The target is ribosomal RNA small subunit methyltransferase D from a Gammaproteobacteria bacterium.

Target sequence: MSAMGGSMDKIIVLDLFSGSGALGLEALSRGASSAVFVEQDRGALSILRGNIELLGAWDKCMVVEDDVFHYLDGNREVFDLALADPPYGTSASVSLVSFFLQKPFARELWLEHRWGEELGTPDIARTRRYGDTALTTLAT

Starting nanobody, numbered sequentially along the chain: EVQLVESGGGLVQAGGSLRLFCAASGFISDRSLSAWLRQAPGKRREWVALIQGNGNTKYADSVKDRFTISRDNAKNTVSLQMNSLKPEDTAIYFCARLDDERRFLWGQGTQVTVSS

Predicted complex (target, then binder):
């Protein structure tokens, strides 16, 4: 979250594995024009929709109930920024990096993961540590 | 500035059908992420259907197998075919489409009323 830094004016954000929507909603609060949230867990979706309603942000949001990889396969938009916090203990982080390198769906991918996790990222990826977590960024 | 205008709403008997249309006043990519939402009186806005750039569609459970979202690339319109309508489908229906300037455009909505 602190890694977002300054202004995100005039960008569209993709929040993958959205959960409560914390990442995408933070981007909107920093000035992003719009956000698309992809999440398949109905409990998380209920919380996400409630947060959007509470913030009065429906006009900037599209919520997609889908598997992330199924959504990405059908996607034809190139987002300005993709944010992802996949569940720990799965291959989702590795698969997402592989998908991004083969078919970029955004200009930048910011991937939150456990520090020390082997992602198979290229040399141009940049990783910053934040305690037990890390943020890896990839750009096209 | 591009505007969206919904049409096709109205009063229909339960079990009947309606087709809603969403027209754009200017250019929107025919691969644009597009959706229909609805809001019944006193209720929260809900996602009804969406269509992705590749043509994949998703539906709310409450309308699955009764509603069909589609895109007409020649006319640059998005439509919603609504069959087997029920009184609980009564709502204002809104079209949303992602424009080239990274914003969701919204229509003003069209009223659908399903009488028993």
């Amino acid at each position: 979250m602190s890694a977002m830094g300054g202004s995100m004016d005039k960008i569209i954000v993709l929040d993958l594995f959205s959960g409560s929507g914390a990442l995408g909603l933070e981007a909107l609060s920093r000035g992003a024009s719009s956000a698309v949230f992809v999440e398949q867990d109905r409990g998380a979706l209920s919380i996400l929709r409630g947060n959007i309603e509470l913030l009065g942000a429906w006009d900037k949001c599209m919520v997609v109930e889908d598997d992330v990889f199924h959504y990405l396969d059908g996607n034809r938009e190139v987002f300005d920024l993709a944010l992802a916090d996949p569940p720990y203990g799965t291959s989702a982080s590795v698969s997402l990096v592989s998908f991004f390198l083969q078919k970029p769906f955004a200009r930048e991918l910011w991937l939150e993961h456990r520090w020390g996790e082997e992602l198979g990222t290229p040399d141009i990826a940049r990783t910053r540590r934040y305690g037990d977590t890390a943020l890896t960024t990839l750009a096209t | 500035e591009v505007q969206l205008v919904e049409s096709g709403g109205g009063l229909v008997q339960a079990g009947g059908s309606l087709r809603l249309f969403c027209a754009a006043s200017g250019f929107i990519s025919d691969r644009s992420l597009s959706a229909w939402l609805r809001q019944a009186p006193g209720k929260r806005r809900e996602w009804v259907a969406l269509i992705q750039g590749n043509g994949n569609t998703k539906y709310a459970d409450s309308v699955k197998d009764r509603f069909t979202i589609s895109r007409d690339n020649a006319k640059n319109t998005v439509s919603l075919q609504m069959n087997s309508l029920k009184p609980e489908d009564t709502a204002i229906y809104f079209c949303a489409r992602l424009d080239d300037e990274r914003r969701f455009l919204w229509g003003q909505g069209t009223q659908v009323t399903v009488s028993s």

Nothing here was measured in a lab: every structure and every outcome is a computed prediction.

The first variant, R31->I/L33->V, changes two CDR1 residues. R31 lies against the like-charged target R76, and L33 packs on target V36. The predicted consequence for complex formation is a large loss. No reliable pose emerges, so there are no new contacts to interpret, and the starting nanobody remains the working design.

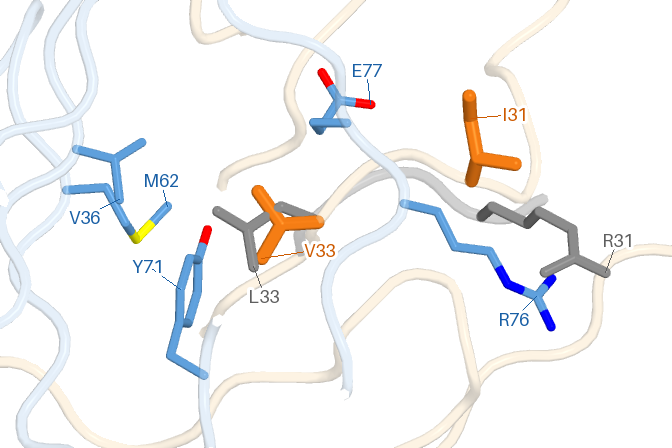
R31->I/L33->V near target V36 and R76, with old side chains in gray, new ones in orange and target residues in blue. The close-ups each come from a single predicted structure, whose polar contacts are dashed; the text follows the consensus of the predictions, so the two can differ.

In S32->R/N56->T/K58->H, CDR1's S32 has no steady contact, while in CDR2, N56 grazes target H70 and G74 and K58 forms a salt bridge with target D66. Versus the working design, this variant is predicted to bind better, and all three mutations are carried forward. R32 forms a salt bridge with target E77, and T56 packs on target H70. H58 hydrogen-bonds to target D66 and packs against V64 and Y71 beside it. The added charge pair and broader packing plausibly both help.

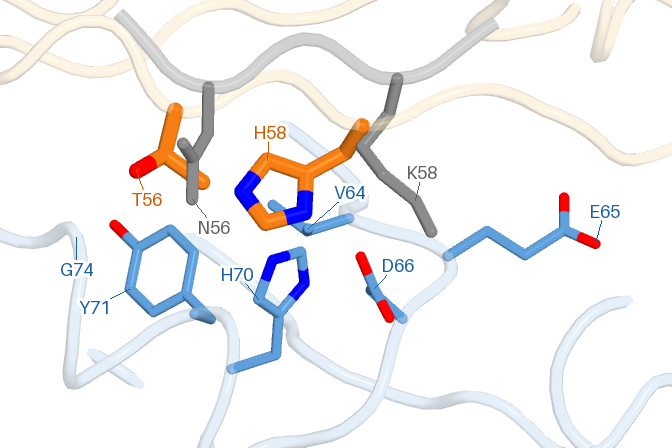
N56->T and K58->H with target V64, D66, H70 and Y71.

T56->D/F104->I alters the threonine on target H70 and a CDR3 phenylalanine lying across target S34, K60, C61 and M62. With these mutations, binding is expected to weaken. I104 keeps the same partners, but D56 only brushes the histidine, and binder A35 and L50 lose target M62. Looser packing around that methionine may contribute.

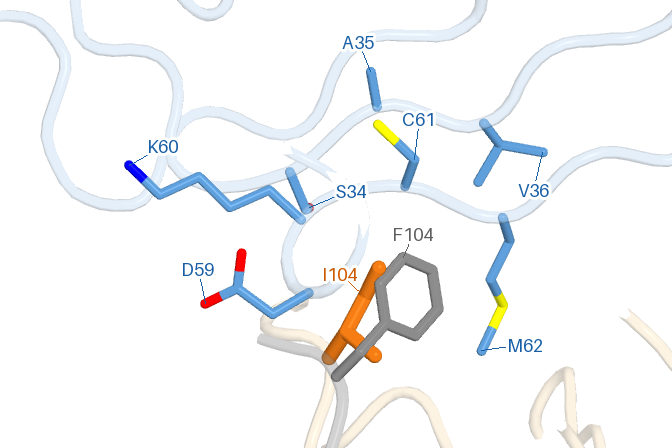
F104->I with target S34, K60, C61 and M62.

T56->I/T57->F/F104->Y revisits both sites and adds T57, which lightly touches target D66 and H70. The modelled effect on binding is a large loss, with no dependable pose. All three side chains grow, so crowding is possible, though no contacts are available to confirm it.

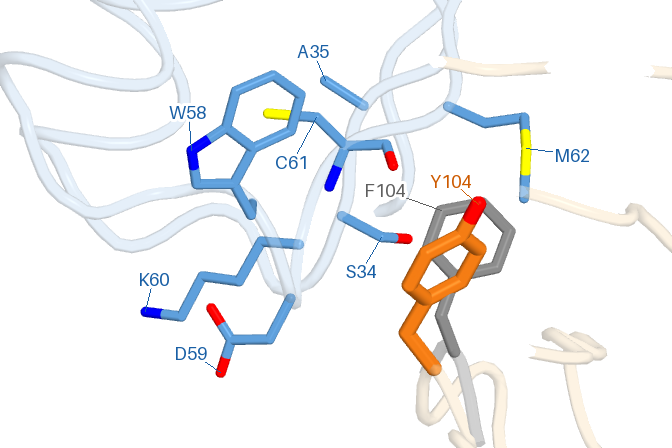
F104->Y, laid onto the earlier design's pose, with target S34, K60, C61 and M62.

R32->N/L33->Y replaces the arginine paired with target E77 and a leucine that now only skims target V36 and Y71. Against the working design, it is predicted to bind far worse. Y33 packs on target V36, Y71 and F79 and hydrogen-bonds to Y71 and N75. However, the salt bridge is gone, and binder Q52 loses its hydrogen bond to the target Y71 backbone. New contacts need not pay for those they displace.

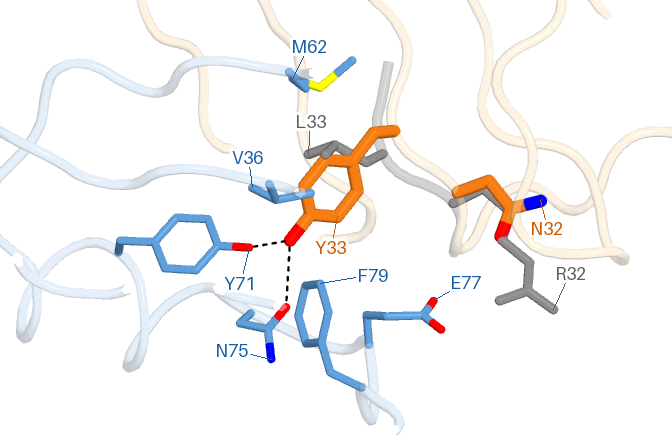
R32->N/L33->Y with target V36, Y71, N75, E77 and F79.

L98->R/F104->M changes two CDR3 residues: L98 packs on target I12 and E77, and F104 covers target S34 and K60 to M62. If both are introduced, predicted binding weakens sharply. R98 gains a salt bridge with target E77 but leaves I12, M104 loses target S34 and C61, and framework W47 loses packing on target I52 and C61. A charge pair seems a poor trade for this nonpolar packing.

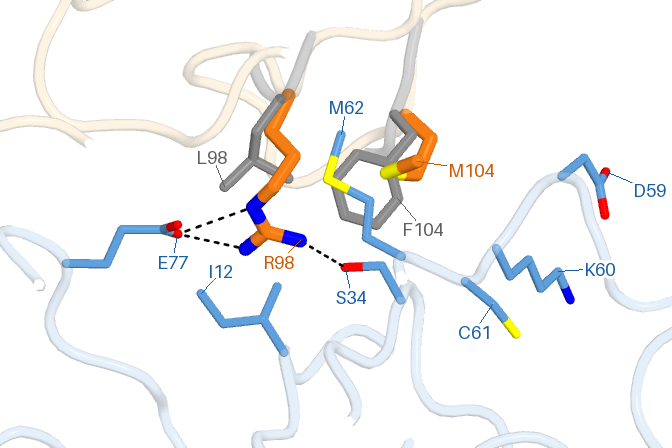
L98->R/F104->M with target I12, S34, M62 and E77.

R32->Y/N54->P swaps the partner of target E77 and a CDR2 asparagine resting on target G74. The computed result is a large loss of binding. Y32 hardly reaches the glutamate, P54 packs on target R76 instead of G74, and binder Q52 also leaves G74. The missing salt bridge probably matters, and proline may constrain the loop unfavorably.

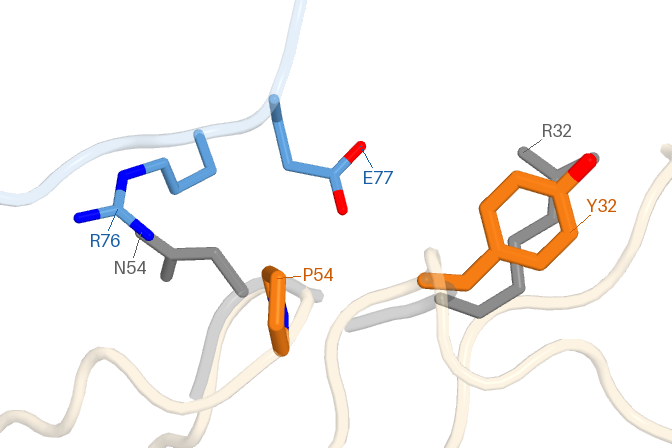
R32->Y/N54->P with target R76 and E77, the old binder laid onto the new pose.

R32->Y/N54->H gives up the same two residues, on target E77 and G74. Compared with the working design, it is predicted to bind worse. H54 hydrogen-bonds to the target G74 backbone and packs on N75 and R76, but the salt bridge is again absent. The drop is smaller than in the previous variant, which differs only at position 54, so histidine appears better tolerated there than proline.

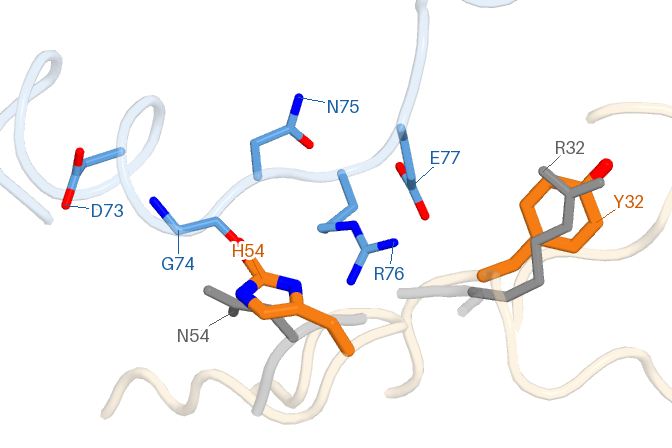
R32->Y/N54->H with target G74, N75, R76 and E77.

L33->A/Y59->I changes two residues with faint contacts, L33 to target V36 and Y71, and CDR2's Y59 to target E65. With this pair, binding is expected to weaken greatly. A33 just grazes target M62, I59 has no steady partner, and binder A35 and W47 lose target M62 and I52, respectively. The original residues may support their neighbors, since their own contacts hardly explain so large an effect.

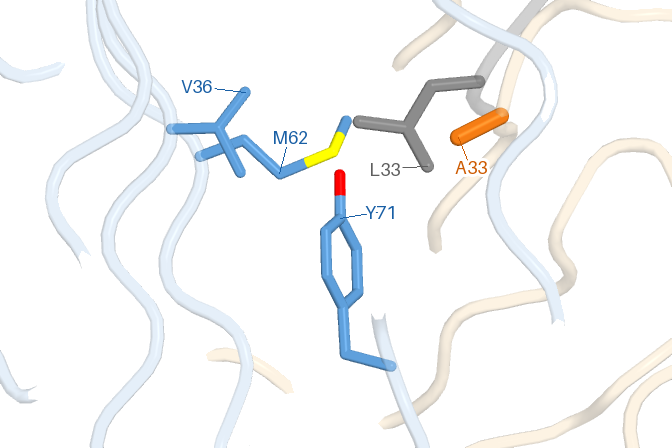
L33->A with target V36, M62 and Y71.

I28->L/N54->G involves a CDR1 residue with no steady contact and the asparagine on target G74. The predicted consequence is a gain, and this becomes the working design. L28 also stays clear of the target, and G54 only brushes target G74 and R76. The contacts do not explain the improvement, although glycine may let CDR2 turn more easily.

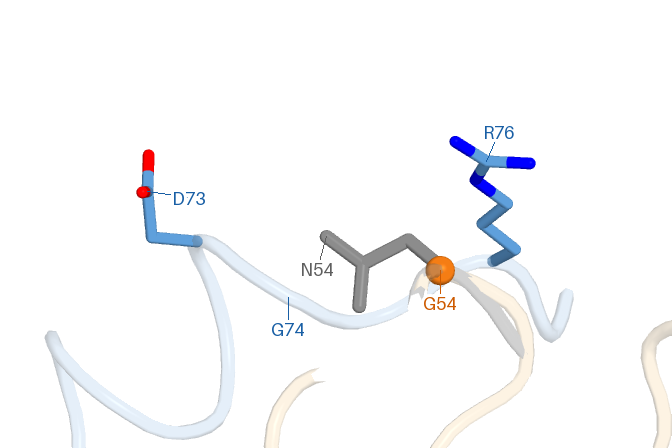
N54->G with target D73, G74 and R76.

In R31->N/T56->S/H58->Y, R31 sits near target R76, T56 packs on target H70, and H58 hydrogen-bonds to target D66. Relative to the working design, the variant is modelled to bind worse. N31 removes the like-charge pairing, and S56 shifts to target G74. Y58 packs on target V64, D66, H70 and Y71 but lacks the hydrogen bond, which may be part of the cost.

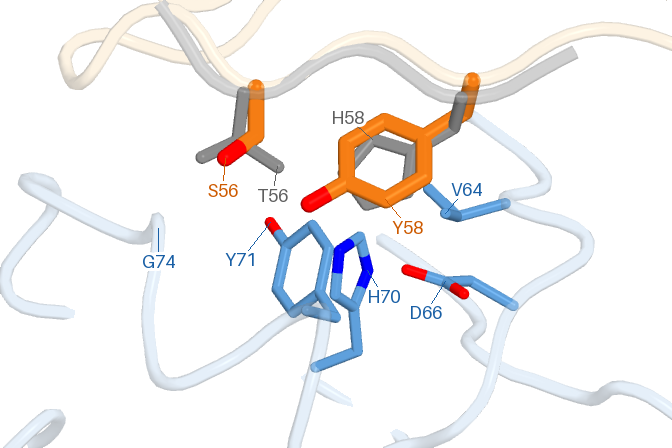
T56->S/H58->Y with target V64, D66, H70, Y71 and G74.

L33->A/R102->F replaces a leucine now packed on target M62 and a well-connected CDR3 arginine. R102 packs on target I12, hydrogen-bonds to S34 and the V78 backbone, and forms a salt bridge with D80, though it lies near the target's own R107. If these mutations are made, predicted binding falls steeply. No trustworthy pose is found, but phenylalanine cannot supply arginine's polar side-chain bonds, and alanine offers little packing.

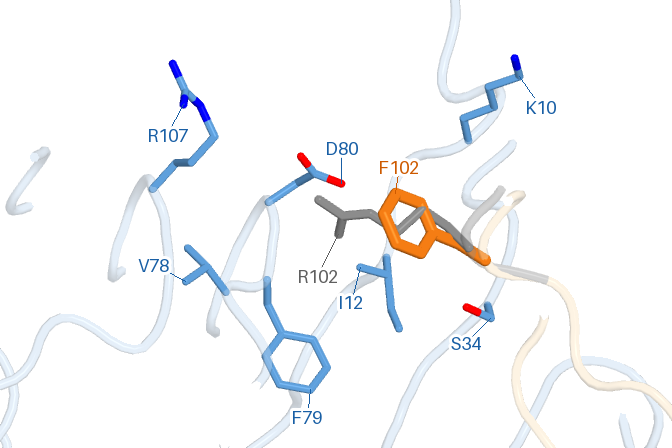
R102->F with target I12, S34, V78, D80 and R107.

R103->T/F104->V changes a CDR3 arginine that grazes target S33 and the ring on target S34 and K60 to M62. The computed effect on complex formation is a large loss. T103 makes only glancing contacts, V104 keeps just target K60 and M62, and binder W47 loses its hydrogen bond to the target C61 backbone. Valine is probably too small to stand in for the ring.

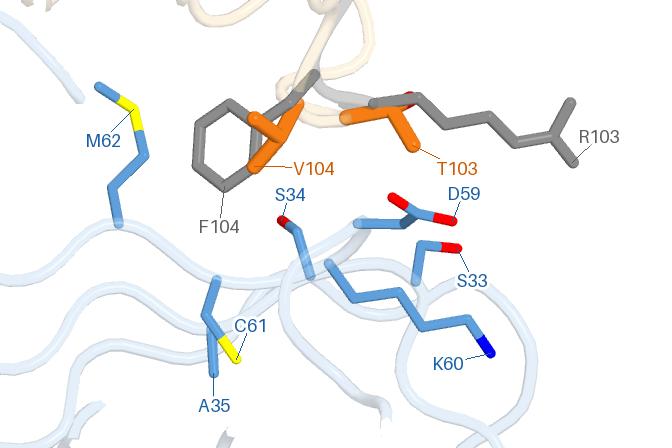
R103->T/F104->V with target S33, S34, K60, C61 and M62.

G54->I/Y59->R alters two light contacts, the glycine's with target G74 and R76 and the tyrosine's with target E65. Versus the working design, it is predicted to bind worse. I54 packs on both of the glycine's neighbors, R59 finds no steady partner despite the nearby glutamate, and binder L33 loses target M62. A branched residue may suit this turn poorly, or the tyrosine may be missed.

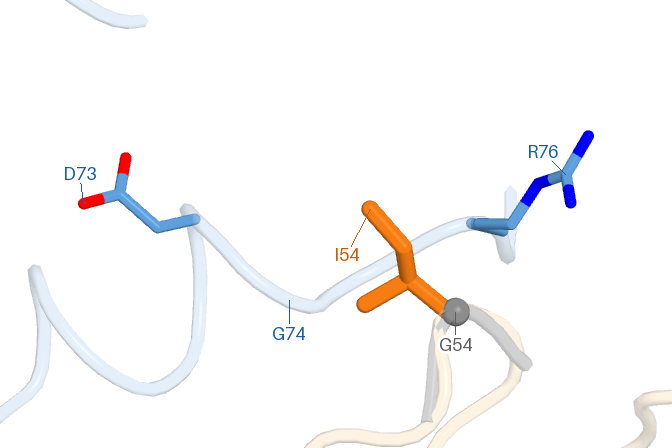
G54->I with target D73, G74 and R76.

R32->N/R102->K replaces the arginines paired with target E77 and D80. With both changed, binding is expected to weaken markedly. N32 scarcely touches the glutamate. K102 keeps the contacts with target I12, S34 and V78 but forms no salt bridge with D80. Losing both charge pairs is the likely cause, and keeping a positive charge at 102 does not preserve its pairing.

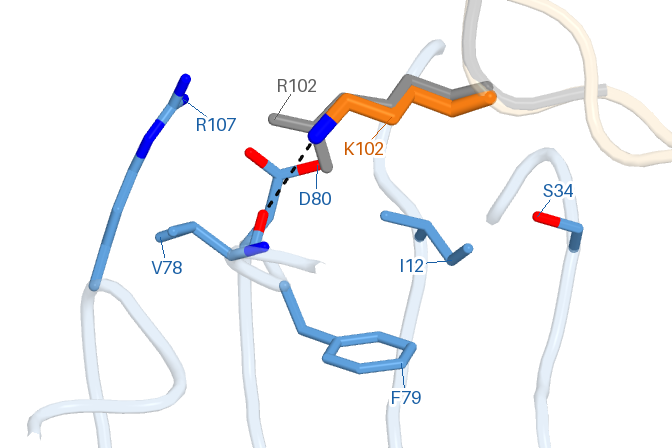
R102->K with target I12, S34, V78 and D80.

R32->Y/R102->Q/F104->I removes those same two arginines and the ring over target M62. The modelled outcome is a large loss of binding. Y32 packs on target E77, Q102 hydrogen-bonds to target D80, and I104 retains the ring's partners. Neutral contacts appear to be weak substitutes for salt bridges here, though binder A35 and W47 also lose packing.

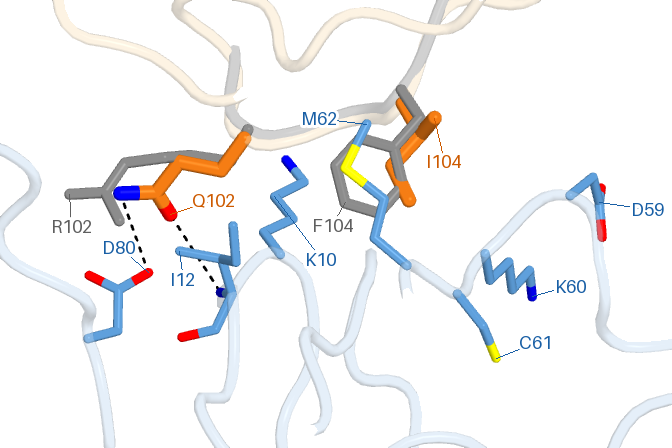
R102->Q/F104->I with target I12, K60, M62 and D80.

H58->I/L98->H changes the histidine on target V64, D66 and Y71 and the leucine on target I12 and E77. Against the working design, predicted binding is worse. I58 loses both target Y71 and the hydrogen bond to D66. H98 keeps target I12 and adds hydrogen bonds to S34 and E77, but these apparently cannot offset the losses at 58 and at binder W47, which loosens from target I52 and C61.

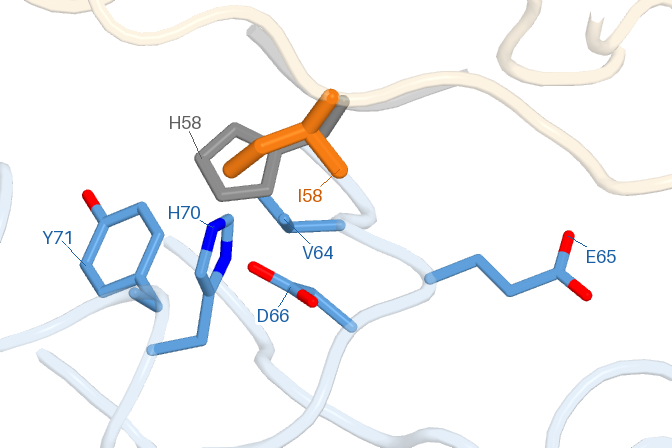
H58->I with target V64, D66, H70 and Y71.

L33->I/D99->T changes the leucine on target M62 and a CDR3 aspartate with no steady contact. If these are introduced, binding is predicted to improve, and both are kept. I33 packs on target E77 and hydrogen-bonds to it through its own backbone, while T99 makes no steady contact and binder F104 loses target K60 and C61. A firmer hold on E77 may explain the gain, as may removing a negative charge from a binder that faces several acidic residues.

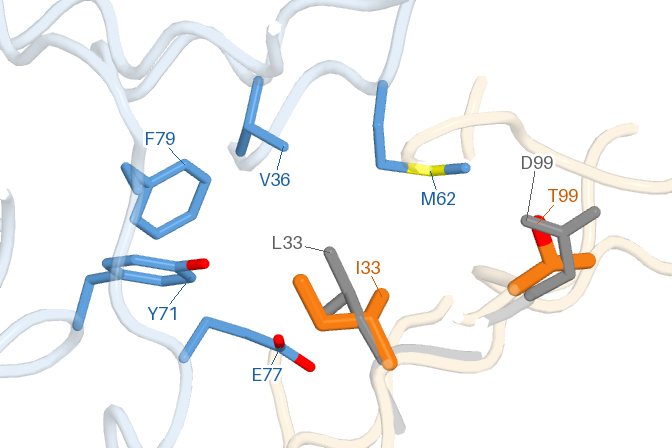
L33->I/D99->T with target V36, M62, Y71 and E77.

This variant is the best overall. It carries I28->L/S32->R/L33->I/N54->G/N56->T/K58->H/D99->T, has a confidently modelled interface, and is predicted to bind far better than the starting nanobody.

Final sequence: EVQLVESGGGLVQAGGSLRLFCAASGFLSDRRISAWLRQAPGKRREWVALIQGGGTTHYADSVKDRFTISRDNAKNTVSLQMNSLKPEDTAIYFCARLTDERRFLWGQGTQVTVSS

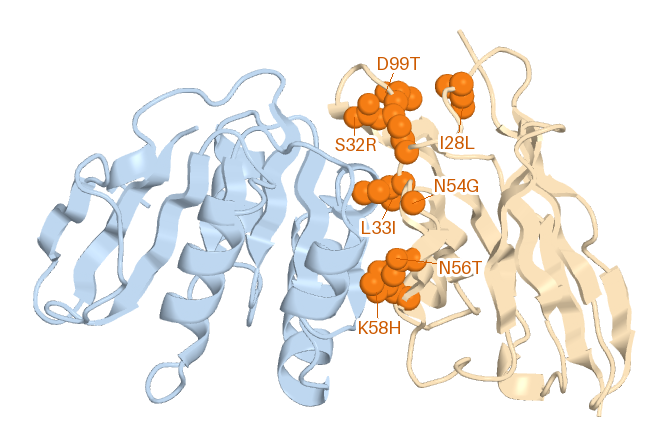
The whole final complex, with the target in pale blue, the binder in pale orange and side chains that differ from the start as orange spheres.

Because the mutations came in groups, the lessons for single positions are inferences. The predictions favor arginines at binder positions 32 and 102, paired with target E77 and D80, and isoleucine at 33 to reinforce the hold on E77. They favor nonpolar packing on the target's strands, with L98 on I12, and binder A35, W47, L50, F104 and W106 around M62. In CDR2, they favor histidine at 58, which both packs and hydrogen-bonds to target D66, along with Q52 on the target Y71 backbone, glycine at 54 and threonine at 56. Framework R45 and D61 add salt bridges to target E53 and R42, although neither was varied.

The predictions argue against replacing R32, R102, F104 or Y59, putting a polar side chain at 98, or using alanine, valine or tyrosine at 33. They also argue against adding contacts at the expense of the two arginine salt bridges or the packing around target M62.